# Editing a minibinder against a clostridial Spo0A domain protein

The target is a sporulation initiation factor Spo0A domain protein from Clostridia, possibly a single domain of it.

Target sequence: MRCIDKPLYNTICGYIEKDQYETLDIDDIRCISSIEIDTSEFINYLGIRSKLKGYRYIKESIYIELLRDTKYDIKEDSTTIATIANKNNTEKTNIERSIRYAIQDLKKNRDYEELNQILGRDIFSKNDIPTNMEFVFCAAEKIRNSKTRISPYMSKIH

Starting binder: QSLERSRNQSYHDAALYIVVLHANPGNPEYLERLREEFGPIVAAAGIEDPEALDPDEAYRRLEAAQ

Predicted starting complex, target first:
Amino acid sequence: MRCIDKPLYNTICGYIEKDQYETLDIDDIRCISSIEIDTSEFINYLGIRSKLKGYRYIKESIYIELLRDTKYDIKEDSTTIATIANKNNTEKTNIERSIRYAIQDLKKNRDYEELNQILGRDIFSKNDIPTNMEFVFCAAEKIRNSKTRISPYMSKIH
Amino acid sequence: QSLERSRNQSYHDAALYIVVLHANPGNPEYLERLREEFGPIVAAAGIEDPEALDPDEAYRRLEAAQ
């Protein structure tokens, strides 16, 4: 078995079961690659700093949510955070703290009304931030419903 | 489906294609379809034999080409 390299591990490829690679058609490949690009572009535009550990974990959380209920859903009993902790060989609390720090950093460095406008929902307030999963669900929903690279392919992978 | 709409993300498509080639393609007809679709993209990036190139090295080359 080949040892998983961090670059491949950090991509959406790490969240698709190995045996499903044999069934990916051209549209599936384009959809999966589009999820990665759209997620990165959205998170960068929103303003989460890429040097933070939470940057990567937020993107991985969004991958899981965008793949949910598709034929590429990992279909584990585990929560999103538990899945990421397992894939990254770390504890759930480390994942949770890293994501919370990144959301706090975002709130500190950008106007909360602008953040809500970009996300399309009022989840930030003057004195408070959303929970980790509230933020992740909101971001995933925004990406899924926007006119993005993944929109033409989403119906084909269900 | 029109492949022209996805042209601007061709390098990410090519990276995933190379991962798929190495994961156990198993089906010659499937491989031929993938090669027809993505082969020109990887060739334009200077990757002439994607099946022989280590996926991590291929990913690095494609990322650098962007």

The 66-residue binder has three helices. Helix 1 lies across the target's C13, Y21, I29, I32 and I37, with binder D13 forming a salt bridge to target R30. Helix 2 meets the target from Y21 to R30, and helix 3 reaches target L8 and T11.

All structures and binding effects here are predictions; nothing has been measured. Each variant is compared with the template, the best design so far. Edited residues always belong to the binder, and the partners they contact belong to the target.

## V20T

V20T is disfavored by the calculation. In helix 1, V20 only grazes the target's Y21, L24 and I29, yet the variant cannot be placed reliably. Threonine swaps a methyl for a hydroxyl, which may suit these nonpolar surroundings poorly.

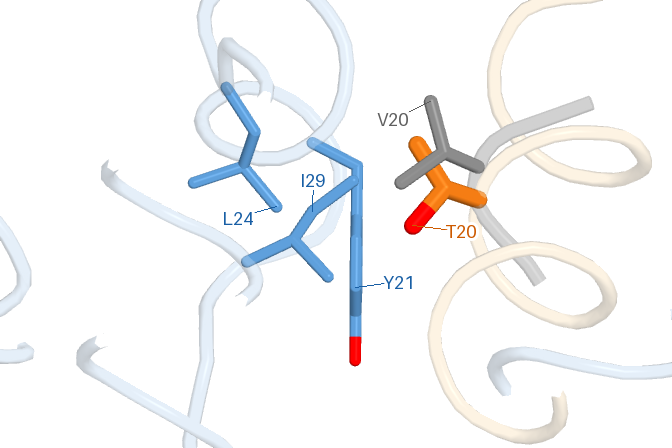
V20T beside target Y21, L24 and I29, with the old side chain gray, the new one orange and target residues blue. Dashes in these pictures mark polar contacts in a single prediction; only those that persist from model to model count as bonds in the text.

## Q9M and H12Q

The calculation disfavors Q9M with H12Q. Both template residues, in helix 1, lean on target I37, and Q9 hydrogen-bonds to S34, which methionine's side chain is ill equipped to do. The variant's pose is uncertain, and either edit could be responsible.

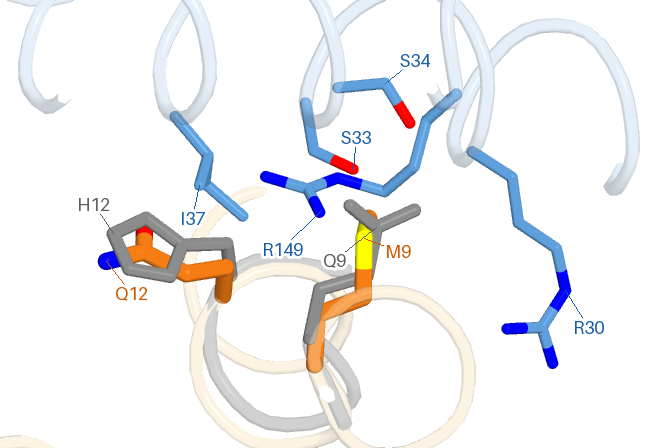
Q9M and H12Q near target S33, S34 and I37.

## P25G and Y30L

Together, P25G and Y30L are disfavored. Loop residue P25 has no lasting contact, while Y30 in helix 2 hydrogen-bonds to the target backbone at Y21 and L24. Leucine cannot make those bonds, and glycine may loosen the loop. No dependable pose emerges to help distinguish these explanations.

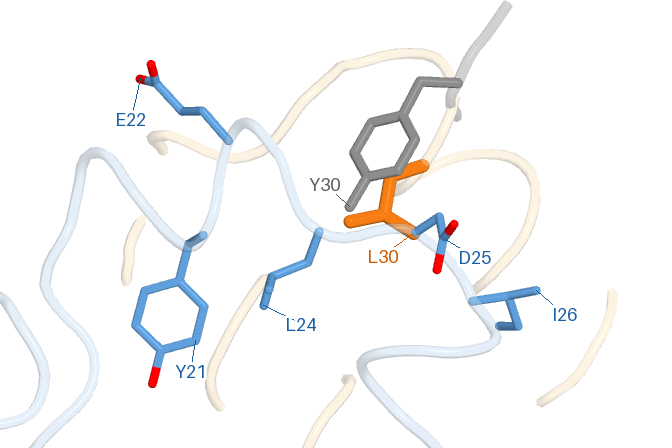
Y30L beside target Y21, E22 and L24.

## L3D and H12K

L3D with H12K is strongly favored and becomes the template. Both sit in helix 1, where position 3 makes no persistent contact before or after. K12 keeps histidine's contact with target I37 and adds a salt bridge to E36. Binder V20 also settles against target L24. The new charge pair is a plausible cause, though neither edit is tried alone.

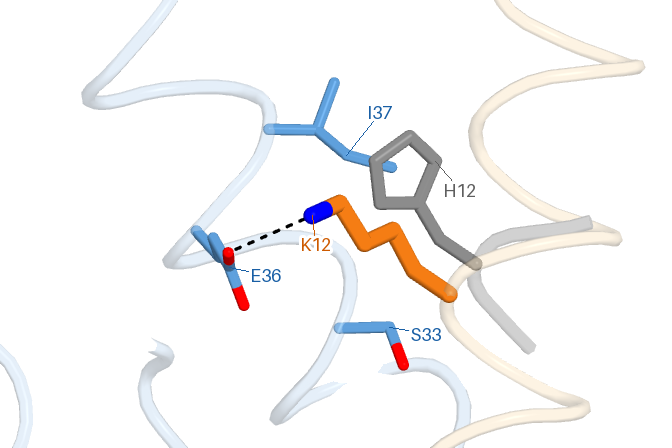
H12K with target S33, E36 and I37.

## V19I and F38W

The calculation strongly disfavors V19I plus F38W. V19 in helix 1 rests against target L8 and Y21, and F38 in helix 2 against I26 and I29. Both replacements are larger and could crowd these hydrophobic patches, but the variant has no trustworthy pose to confirm that.

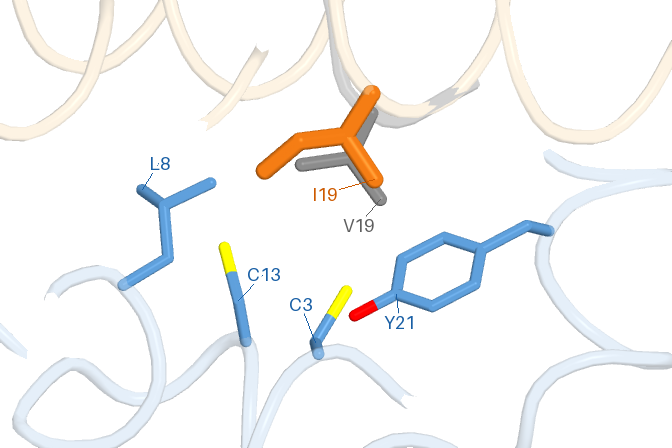
V19I near target L8, C13 and Y21, with the variant laid onto the earlier design's pose.

## N24H and L34V

N24H combined with L34V is heavily disfavored. Loop residue N24 hydrogen-bonds to the backbone of target Y21, while L34 in helix 2 covers D25, I26 and I29. Histidine may miss that bond and the shorter valine may leave a gap, although the variant's placement is too uncertain to tell.

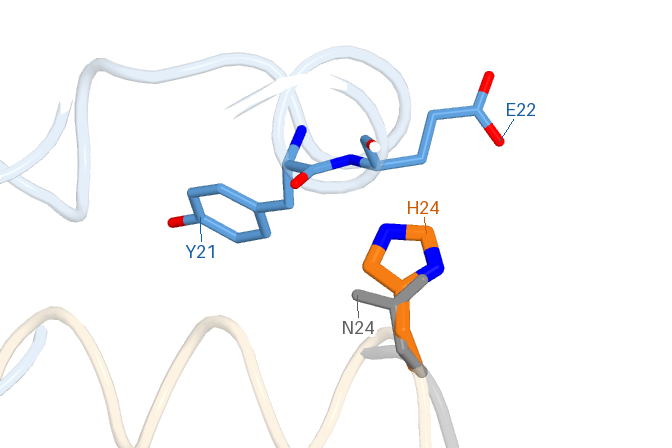
N24H beside target Y21 and E22.

## Y30K

Y30K is favored and carried forward. Tyrosine hydrogen-bonds to the target backbone at Y21 and L24; lysine bonds at E22 and L24 and lies against D25. A flexible chain ending in a positive charge probably suits these backbone carbonyls and their acidic neighborhood better than a rigid ring does.

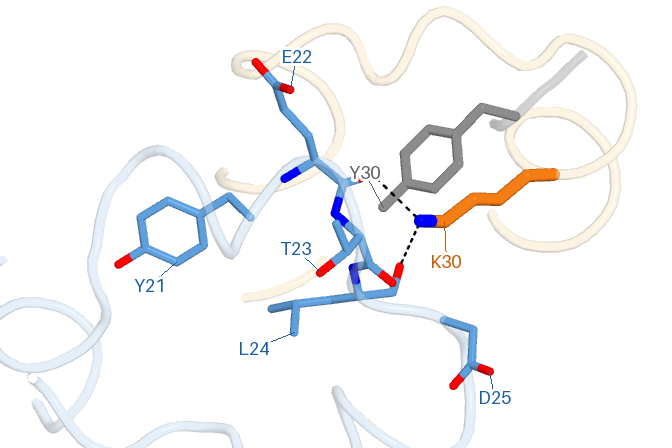
Y30K along target Y21 to D25.

## R5E and R60L

The pair R5E and R60L is strongly disfavored by the calculation. In helix 1, R5 forms salt bridges to target D38 and E41 and touches I37. Glutamate loses all this and puts a negative charge near E41. In helix 3, leucine gives up R60's backbone hydrogen bond to target D5 and its contact with P7. Either loss could matter.

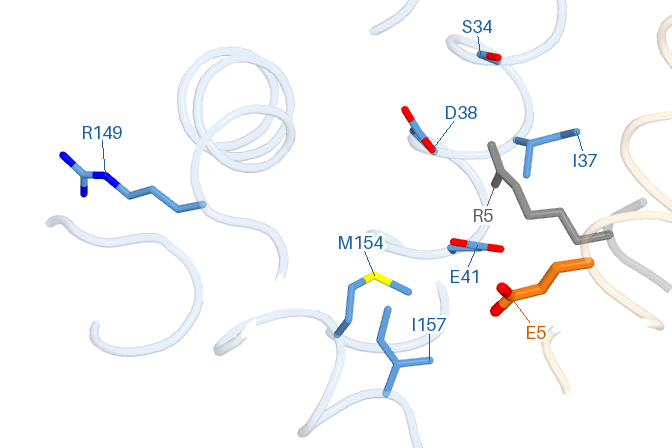
R5E facing target I37, D38 and E41.

## R5K

R5K is also strongly disfavored. Lysine keeps the salt bridges to target D38 and E41 but no longer touches I37, and binder Q9 loses its hydrogen bond to the backbone of target R30. Charge alone appears insufficient: arginine's longer reach and flat guanidinium group may help seat this end of helix 1.

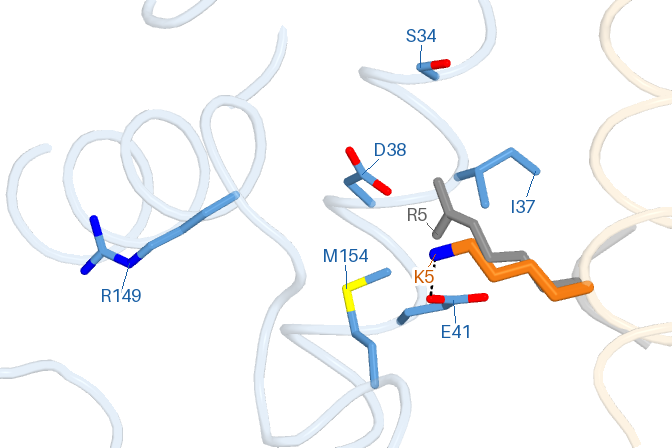
R5K near target I37, D38 and E41.

## V19M and D56M

The calculation is essentially indifferent to V19M with D56M, so the template stays. M19 keeps target Y21 and exchanges L8 for C13. In helix 3, M56 trades aspartate's contacts with K6, P7 and L8, including a backbone hydrogen bond, for Y9. Both edits may be tolerated, or their effects may cancel.

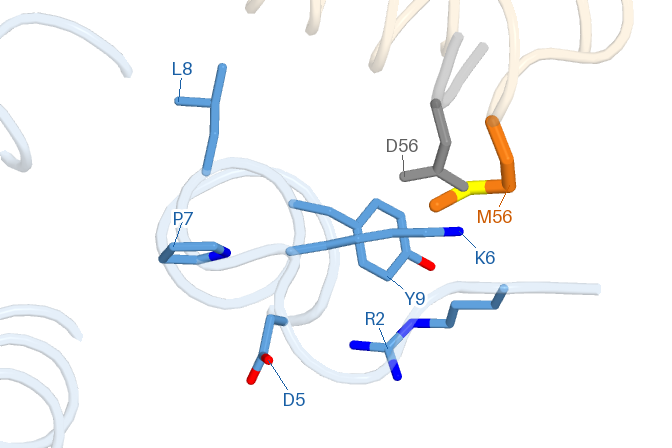
D56M beside target K6, P7, L8 and Y9.

## A15Y and A23R

A15Y with A23R is favored, giving a new template. In helix 1, A15 scarcely reaches target L8, whereas tyrosine rests on C13. R23 keeps alanine's contact with Y21 and adds hydrogen bonds to that residue and the C13 backbone. The longer side chains seem to reach surface the alanines leave unused, though their contributions cannot be separated.

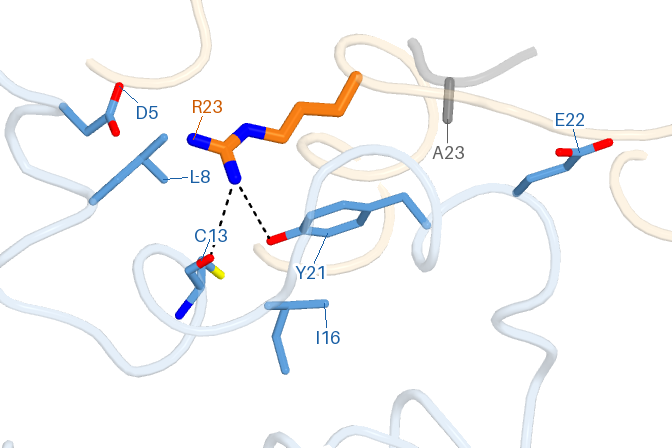
A23R with target C13 and Y21.

## K12H and L16M

K12H plus L16M is disfavored by the calculation. Histidine still touches target E36 and I37 but lacks the salt bridge. M16, in mid-helix 1, keeps leucine's contacts with I29 and I32 and adds C13, while binder V20 loses target L24. The result fits a useful charge at position 12, but methionine may share the cost.

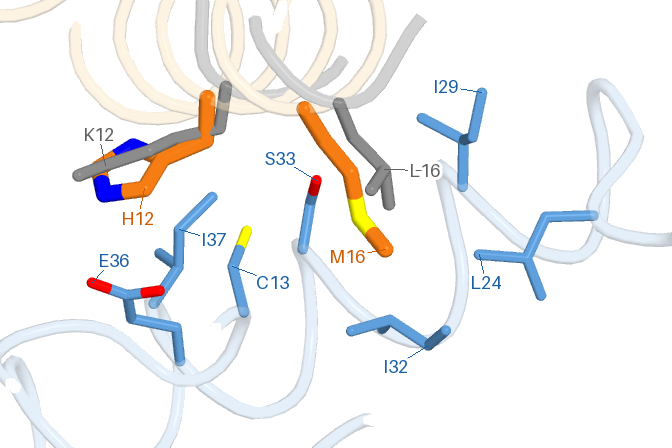
K12H and L16M near target C13, I29, I32, E36 and I37.

## R23N and E37W

The calculation heavily disfavors R23N with E37W. The shorter asparagine still touches target Y21 but loses arginine's hydrogen bonds to it and to C13. In helix 2, tryptophan stays against I26 but cannot keep E37's salt bridge to target R30. Both edits remove polar interactions, so either could explain the drop.

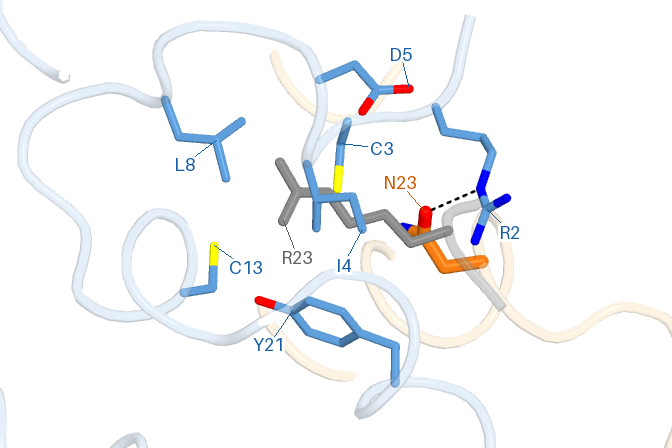
R23N beside target C13 and Y21.

## N24Y

On its own, N24Y is disfavored. The loop keeps its backbone-to-backbone hydrogen bond with target E22, but tyrosine loses asparagine's contact with Y21. Neighboring binder R23 also lets go of the target's C13 backbone, suggesting that a bulky ring disturbs this corner.

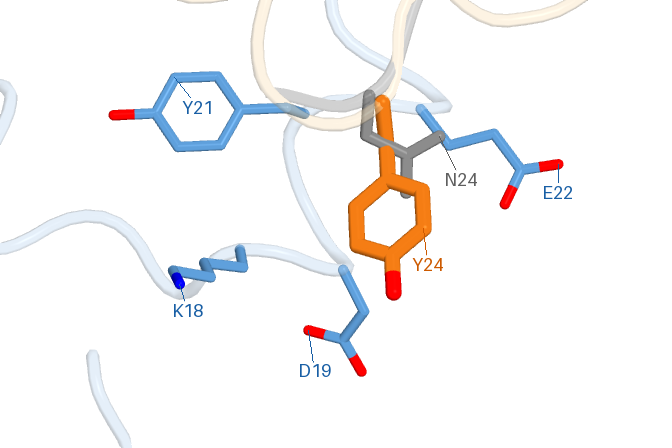
N24Y near target Y21 and E22.

## K30Y

Restoring tyrosine with K30Y is strongly disfavored. Lysine now hydrogen-bonds to the target backbone at Y21, E22 and L24, and tyrosine keeps only the L24 bond. The pose shifts, and binder Y15 leaves target C13. This supports the idea that lysine helps position the whole binder.

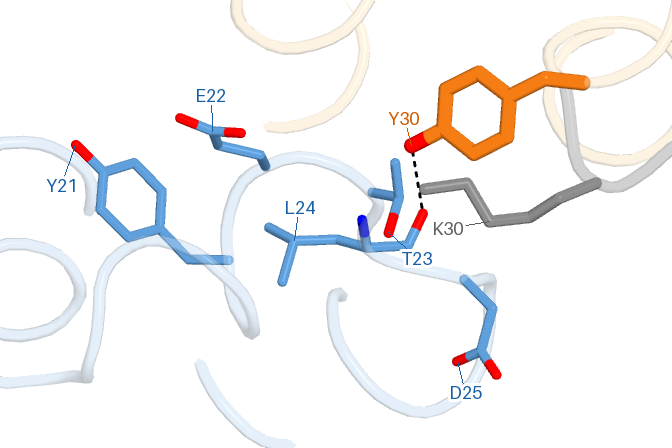
K30Y along target Y21 to D25.

## K30Q and L34W

K30Q with L34W is strongly disfavored by the calculation. Neutral glutamine retains only the backbone bond to target L24. Tryptophan still covers I26 and I29, but neither new residue touches D25. The lost ammonium group is a likely cost, and the added bulk at position 34 may be another.

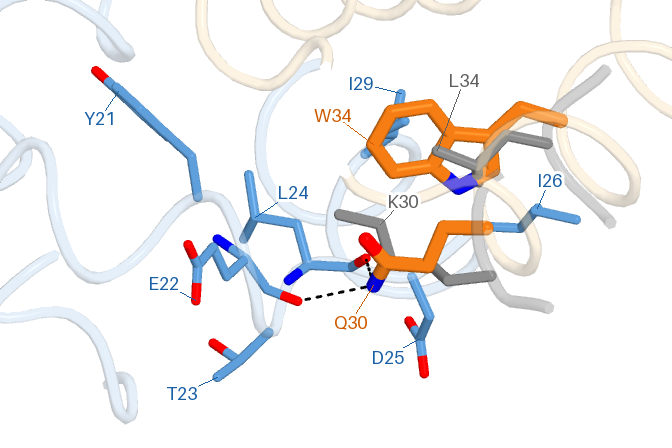
K30Q and L34W near target L24, D25, I26 and I29.

## R5K and V19E

The calculation strongly disfavors R5K paired with V19E. Lysine bridges to target E41 but loses D38 and I37. Glutamate abandons valine's nonpolar patch of L8, C13 and Y21, only brushing Y9 and N10. A charge probably fits that patch badly, but R5K is already costly alone, so the share due to V19E is unknown.

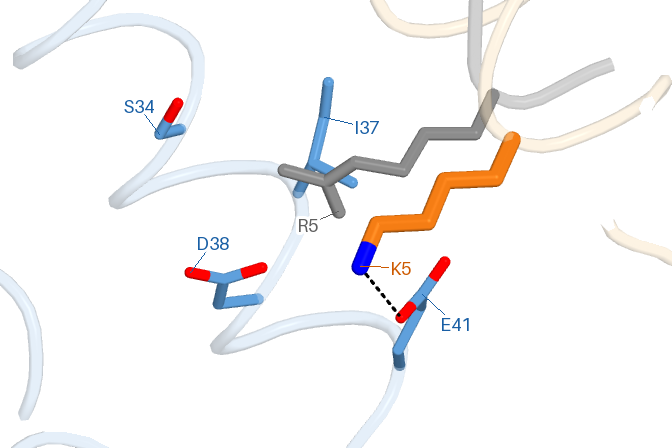
R5K with target I37, D38 and E41.

## The best design

The best design carries L3D, H12K, A15Y, A23R and Y30K. The calculation strongly favors it over the start and models its interface with confidence.

Final binder: QSDERSRNQSYKDAYLYIVVLHRNPGNPEKLERLREEFGPIVAAAGIEDPEALDPDEAYRRLEAAQ

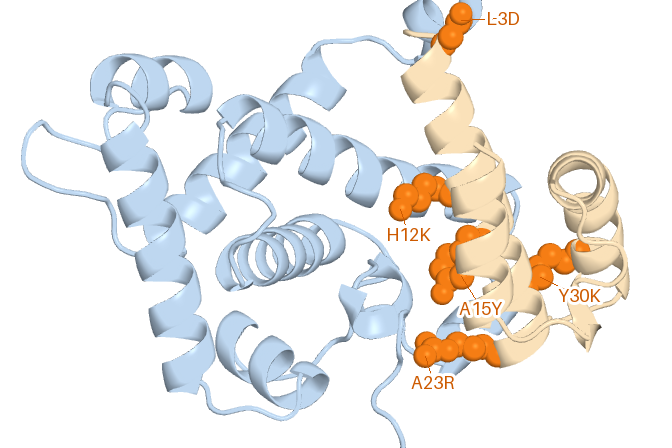
The whole final complex, with the target pale blue, the binder pale orange and side chains that differ from the start as orange spheres.

## What this target wants from a binder

The predictions favor a nonpolar center ringed by well-placed charges. Binder L16, V19, V20, L34 and F38 cover the target's hydrophobic surface, including Y21, L24, I26, I29 and I32, with binder Y15 against target C13.

At the rim, single edits support arginine at binder position 5, facing target I37, D38 and E41, and lysine at 30, bonding to the target backbone between Y21 and L24. Paired edits suggest lysine at 12 for target E36 and arginine at 23 for target C13 and Y21. The favored design also keeps binder D13 and E37 paired with target R30, and binder Q9 hydrogen-bonded to target S34.

The predictions argue against threonine at binder position 20, tyrosine at 24 or 30, and even the conservative lysine at 5. Tryptophan at 34, 37 or 38 and a negative charge at 5 or 19 also look risky, though each appears only alongside another edit.